# Substitutions in a nanobody designed against lumazine synthase

The target was 6,7-dimethyl-8-ribityllumazine synthase from Cupriavidus pinatubonensis.

Target sequence: MDHGFYPSNLDGEGLRIGIVQARFNEPVCAELLEACVAELEKLGVEGEDTLVVTVPGALEVPLALQKMAESGQFDALVALGAVVRGETYHFELVSNESGAGITRVGLDFNMPVANGILTVDTDEQAHARTREKGRDCARAAVEMANLVVALDSLRDQEDEEDEDDDE

Starting nanobody, numbered sequentially rather than by an antibody scheme: EVQLVESGGGLVQPGGSLRLSCAASGFTFSDYPMSWVRQAPGKGLEWIGVILQAGLTYYNPSLKSLVTISRDNSKNTLYLQMNSLRAEDTATYYCARDLMVFLGGGLEGMDIWGQGTTVTVSS

The two are predicted to dock like this:
Amino acid sequence: MDHGFYPSNLDGEGLRIGIVQARFNEPVCAELLEACVAELEKLGVEGEDTLVVTVPGALEVPLALQKMAESGQFDALVALGAVVRGETYHFELVSNESGAGITRVGLDFNMPVANGILTVDTDEQAHARTREKGRDCARAAVEMANLVVALDSLRDQEDEEDEDDDE
Amino acid sequence: EVQLVESGGGLVQPGGSLRLSCAASGFTFSDYPMSWVRQAPGKGLEWIGVILQAGLTYYNPSLKSLVTISRDNSKNTLYLQMNSLRAEDTATYYCARDLMVFLGGGLEGMDIWGQGTTVTVSS
Repeated sequence: MDHGFYPSNLDGEGLRIGIVQARFNEPVCAELLEACVAELEKLGVEGEDTLVVTVPGALEVPLALQKMAESGQFDALVALGAVVRGETYHFELVSNESGAGITRVGLDFNMPVANGILTVDTDEQAHARTREKGRDCARAAVEMANLVVALDSLRDQEDEEDEDDDE
Repeated sequence: EVQLVESGGGLVQPGGSLRLSCAASGFTFSDYPMSWVRQAPGKGLEWIGVILQAGLTYYNPSLKSLVTISRDNSKNTLYLQMNSLRAEDTATYYCARDLMVFLGGGLEGMDIWGQGTTVTVSS
């Protein structure tokens, strides 16, 4: 691959994807999951290469993602959930802490993580966004998985050049 | 108490059809993926398929033409429809709640199992 050309790559063949799905607000989370999984399949990700784990809510998502990243078994991860303002809860705390945790896992483990946790004011708003968000998360996970590999190959190309020089 | 209870097993002739049910209690059924697994006499466990919370299904490729999984979240019930049954489909059939779903199949994430219902395919 030429160094100056990095096209987006939505080929999911051979990619291993881990999904952490929150169970809170189940109808929204179920729709998110279906849209995400359907798009992964459309992009060529095999079912045997996809793992779905459910957790109680958005605050539990980052730890599950961290355990998946630590396993070394995945090329990208997806977080799915919904946080709806107007429920008995601390909306801003849940939204900010789950989002920060997800970002930390991605950076700490060099792991693409698509954040598909919806943060909205109403259930109607959440349902209106499930298909697009689920699909977009699947596409982001696949694209970023391929991009990380491409970026790693820049280091590998340098190593190969050094190795060839020694020959 | 969290329970899964299968029913609908029995004797069926080759070429016949059978619908198994799995009644769930003690947990919020609609929150979880659910799976069917079978065990033929003297054999290991064989994953049949999984149904996600809103109805998307994945099947063992070798059984895909034989089976259909469905769920009714309002009745807390999981179903397995089997068609064109053969003697090799004789087995104990289990339903299971699945927390860690391998979409291509896997048993590691199933934390709660029913006791099973036996299907015998014989003339």

All structures and binding effects here were computed, so none should be taken as an experimental finding.

## 1. L99I and F102R

Together, L99I and F102R in CDR3 were expected to improve binding. Isoleucine kept the backbone hydrogen bond from position 99 to target T54. F102 had rested against target L51, while arginine kept that contact and also reached target E48, hydrogen bonding to its backbone. A long, positive side chain plausibly suited this acidic loop, although the trial could not separate the substitutions. Both entered the template, meaning the best design so far, on which each next trial was built.

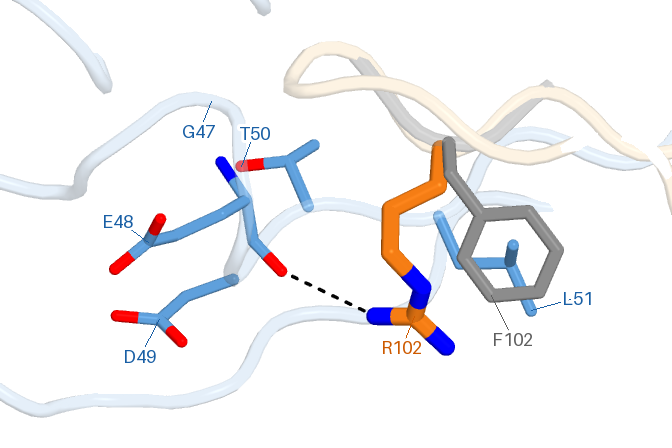
F102R beside target residues G47 to L51, with the old side chain in gray, the new one in orange and the target in blue. Throughout, dashed lines are the polar contacts of just the one model drawn; the text counts only contacts that most of the models share.

## 2. M100V

The substitution modeled here was M100V in CDR3, and it appeared to impair binding. Valine touched the same target strand residues as methionine, L51 and V53, and new contacts elsewhere, including a hydrogen bond from binder S30 to target E26, did not compensate. The short, branched side chain may have covered this hydrophobic patch less well. M100 stayed.

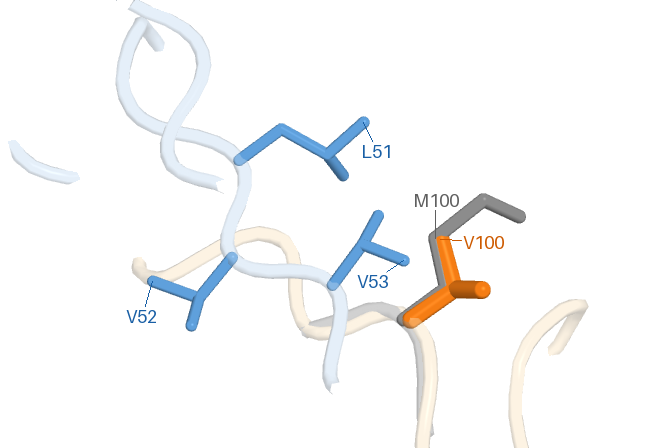
M100V with target L51, V52 and V53.

## 3. I99Y

As for I99Y, predicted affinity stayed about the same. Tyrosine kept the backbone hydrogen bond to target T54, which needs no particular side chain, and its ring found no steady partner. Contacts gained by CDR1 and CDR2 brought no clear benefit, so the template kept I99.

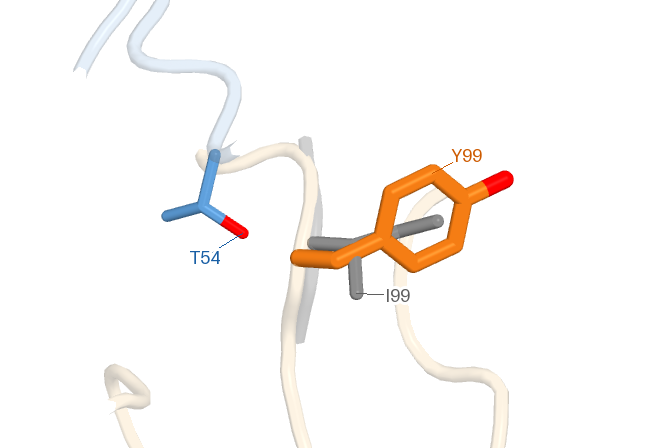
I99Y next to target T54.

## 4. I99F and M100L

Relative to the template, I99F with M100L seemed to disfavor complex formation in the model. F99 still bonded to the backbone of target T54, and L100 still lay against target L51 and V53, so the contacts did not explain the decline. Given trials 2 and 3, losing methionine was the likelier cause, but that was not isolated. Neither substitution was kept.

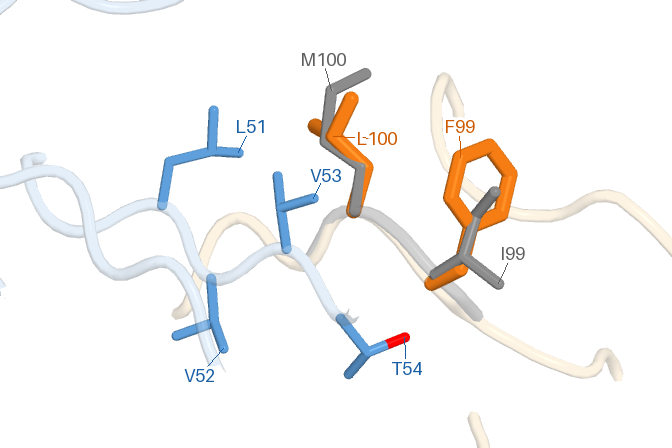
M100L and I99F along target residues L51 to T54.

## 5. Y32E and R102M

Combining Y32E in CDR1 with R102M in CDR3 was expected to weaken binding greatly. Y32 had leaned on and hydrogen bonded to target R23, whereas glutamate made no lasting contact despite its complementary charge. M102 lay along target E48 to L51 but lacked arginine's hydrogen bond to the E48 backbone.

The changes spread further. Binder Q53 switched its hydrogen bond from target Q21 to T54, and binder I99 lost its backbone bond to target T54. Either substitution, or both, could have been responsible, and the pair was discarded.

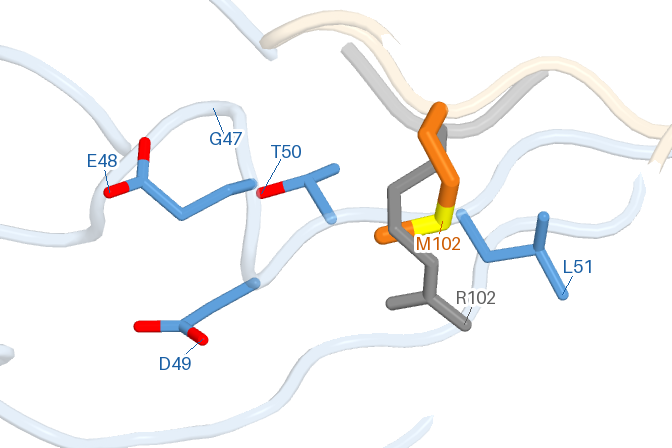
R102M beside target residues G47 to L51.

## 6. G55R

Modeled next was G55R in CDR2, which appeared to leave binding essentially unaffected. Neither glycine nor arginine held a steady contact with the target, so the added charge went unpaired despite nearby target E34. Binder Y32 lost its packing against target R23, and binder I99 its bond to target T54, with no clear net cost. G55 remained.

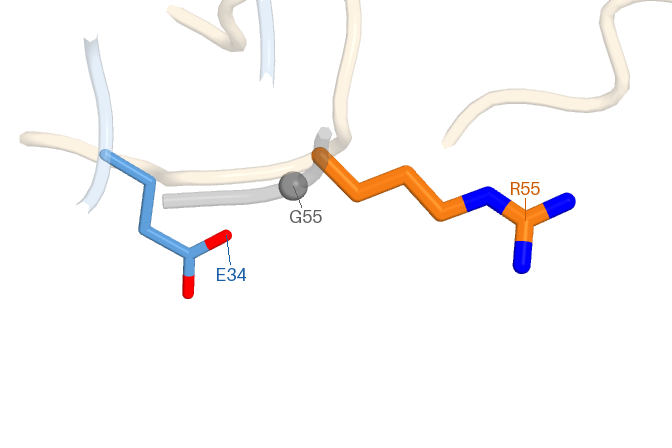
G55R and target E34.

## 7. I99W

With I99W, predicted affinity was roughly unchanged. Tryptophan preserved the backbone bond to target T54 and added contact with target V53, while CDR1 and CDR2 gained the same contacts as in trial 3. That so large a ring made so little difference suggested that position 99 worked mainly through its backbone. I99 was retained.

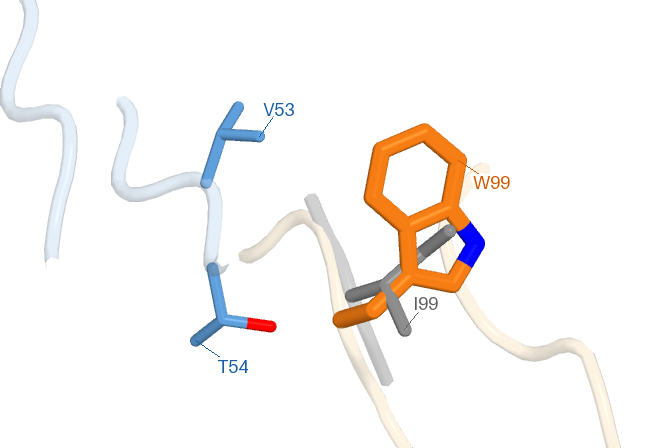
I99W with target V53 and T54.

## 8. R102F

Compared with the template, the reversion R102F was predicted to disfavor complex formation. Phenylalanine touched only target L51, giving up both the packing and the hydrogen bond at target E48. Neighboring binder L103 also lost its backbone bond to target G47.

Because I99 stayed in place, this trial isolated arginine's advantage over phenylalanine, which probably came from securing this end of CDR3 to the target loop. R102 stayed.

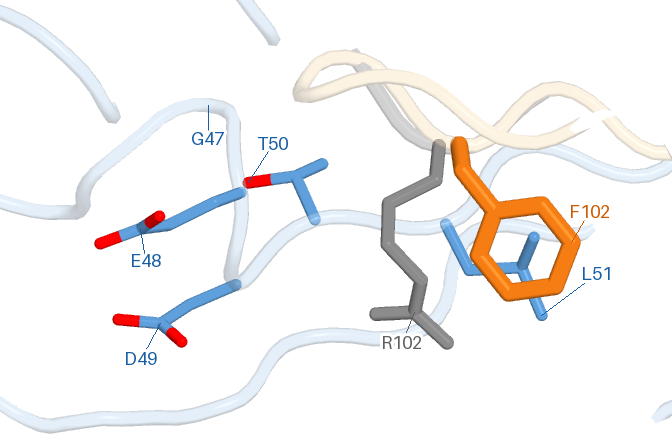
R102F beside target residues G47 to L51.

## 9. A54I

A54I in CDR2 was expected to weaken binding. Alanine had only grazed target helix residues A30 and E34. Isoleucine made fuller contact with both, but binder I99 lost its backbone bond to target T54. Extra bulk against the helix may have shifted the binder unfavorably, although the same bond had vanished without clear penalty in trial 6. The template kept A54.

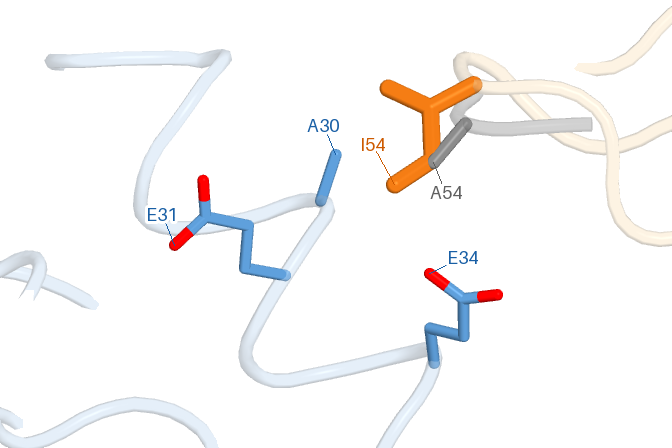
A54I with target A30, E31 and E34.

## 10. M100I

In this case the model carried M100I, which appeared to impair binding. Isoleucine still met target L51 and V53, while the adjacent backbone bond between binder I99 and target T54 disappeared. Designs with valine, leucine (alongside I99F) and isoleucine here had all fared worse, suggesting that methionine's flexible, unbranched shape mattered beyond its hydrophobicity. M100 was kept.

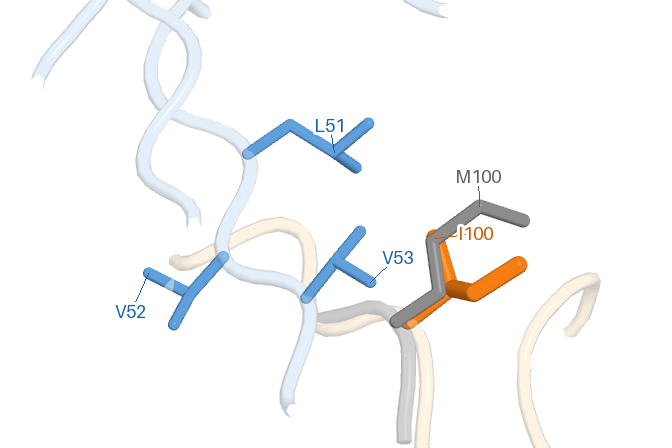
M100I against target L51, V52 and V53.

## 11. L56A

For L56A in CDR2, predicted affinity improved slightly. Leucine had rested on target E34 and V37, whereas alanine only brushed E34. Meanwhile binder A54 settled against target E34, and binder P33 against target T54. Trimming a hydrophobic side chain beside an acidic residue may have let the loops sit more comfortably. L56A joined the template.

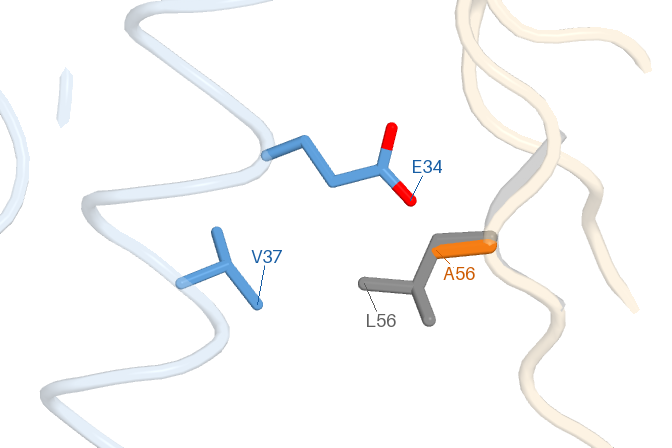
L56A with target E34 and V37.

## 12. Q53L and Y58W

Relative to the new template, Q53L with Y58W, both in CDR2, seemed to disfavor the modeled complex. Q53 had hydrogen bonded to target Q21 and touched A30, while leucine lay against target E26 instead. W58 kept tyrosine's contact with target V37 but lost its packing and hydrogen bond with target E41. Binder Y32 also lost its hydrogen bond to target R23.

New bonds from the binder backbone to target R23 and E26 apparently did not offset these losses. Neither substitution could be blamed alone, and both were dropped.

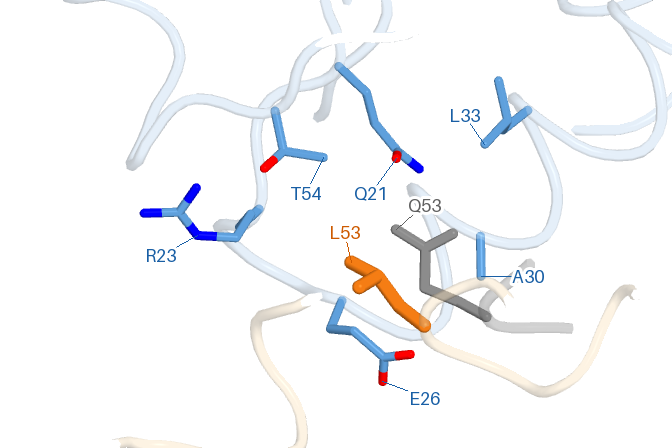
Q53L among target Q21, R23, E26, A30, L33 and T54.

## 13. P33F

P33F in CDR1 was expected to improve binding. Proline had touched only target T54, but phenylalanine also reached target L33 and V52, spanning helix and strand. Binder L103 gained contact with target V52 too. Filling this largely hydrophobic space probably outweighed the loss of the hydrogen bond between binder Y32 and target R23. P33F was carried forward.

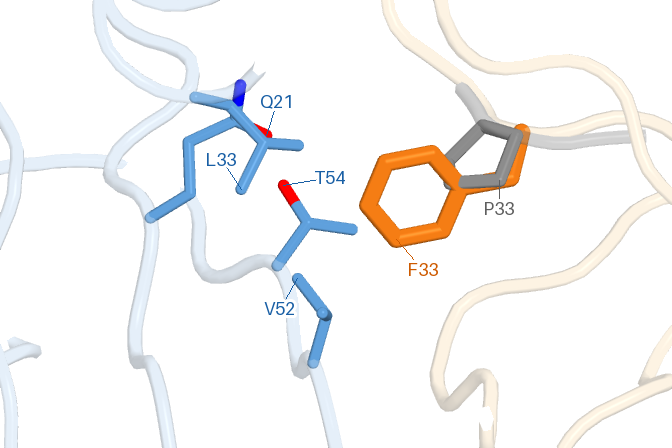
P33F with target Q21, L33, V52 and T54.

## 14. F33Y and Q53Y

As for F33Y with Q53Y, predicted affinity remained about level. Y33 hydrogen bonded to target Q21 and the backbone of target V53 but gave up contact with target L33. Y53 kept a hydrogen bond to target Q21, added one to the A22 backbone and lay against target Q21, R23, E26 and T54.

Binder D31 gained a salt bridge with target R23, while binder Y32, L52 and A54 each lost packing. Those losses, and the cost of stripping water from polar groups, may have canceled the gains. The template was unchanged.

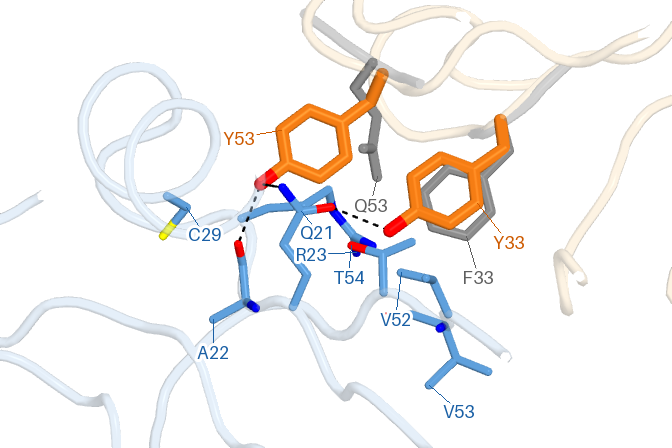
Q53Y and F33Y, with the old binder overlaid on the new pose, near target Q21, A22, R23, C29 and V52 to T54.

## The best design and what this target wants

The best design came from trial 13 and carried P33F, L56A, L99I and F102R. It was predicted to bind far better than the starting nanobody, and its interface was modeled with confidence.

Final sequence: EVQLVESGGGLVQPGGSLRLSCAASGFTFSDYFMSWVRQAPGKGLEWIGVILQAGATYYNPSLKSLVTISRDNSKNTLYLQMNSLRAEDTATYYCARDIMVRLGGGLEGMDIWGQGTTVTVSS

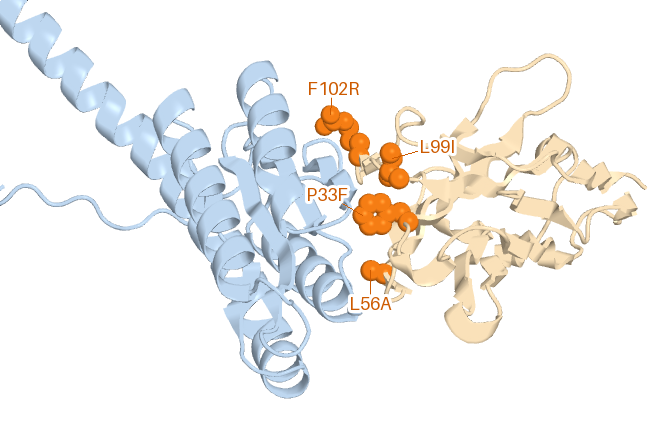
The whole final complex, with the target in pale blue, the binder in pale orange and side chains that differ from the start as orange spheres.

The predictions favored a CDR3 running alongside the target's strand and adjoining loop, with backbone hydrogen bonds from binder I99, V101, L103 and G104 to target T54, V52, T50 and G47. Within that stretch they preferred methionine at 100, over target L51 and V53, and arginine at 102, reaching target E48. Position 99 tolerated tyrosine or tryptophan without benefit.

In the other loops, they favored a hydrophobic ring at binder position 33, against target L33, V52 and T54, and small residues facing the helix at 54 and, more weakly, 56. Binder Y32, Q53 and Y58, which met target R23, Q21 and V37 respectively, looked worth keeping, although they were only changed in paired substitutions.

The predictions argued against branched side chains at binder position 100, giving up arginine at 102 and adding bulk at 54. Neither an unpaired charge at 55 nor extra contacts alone were enough to improve predicted binding.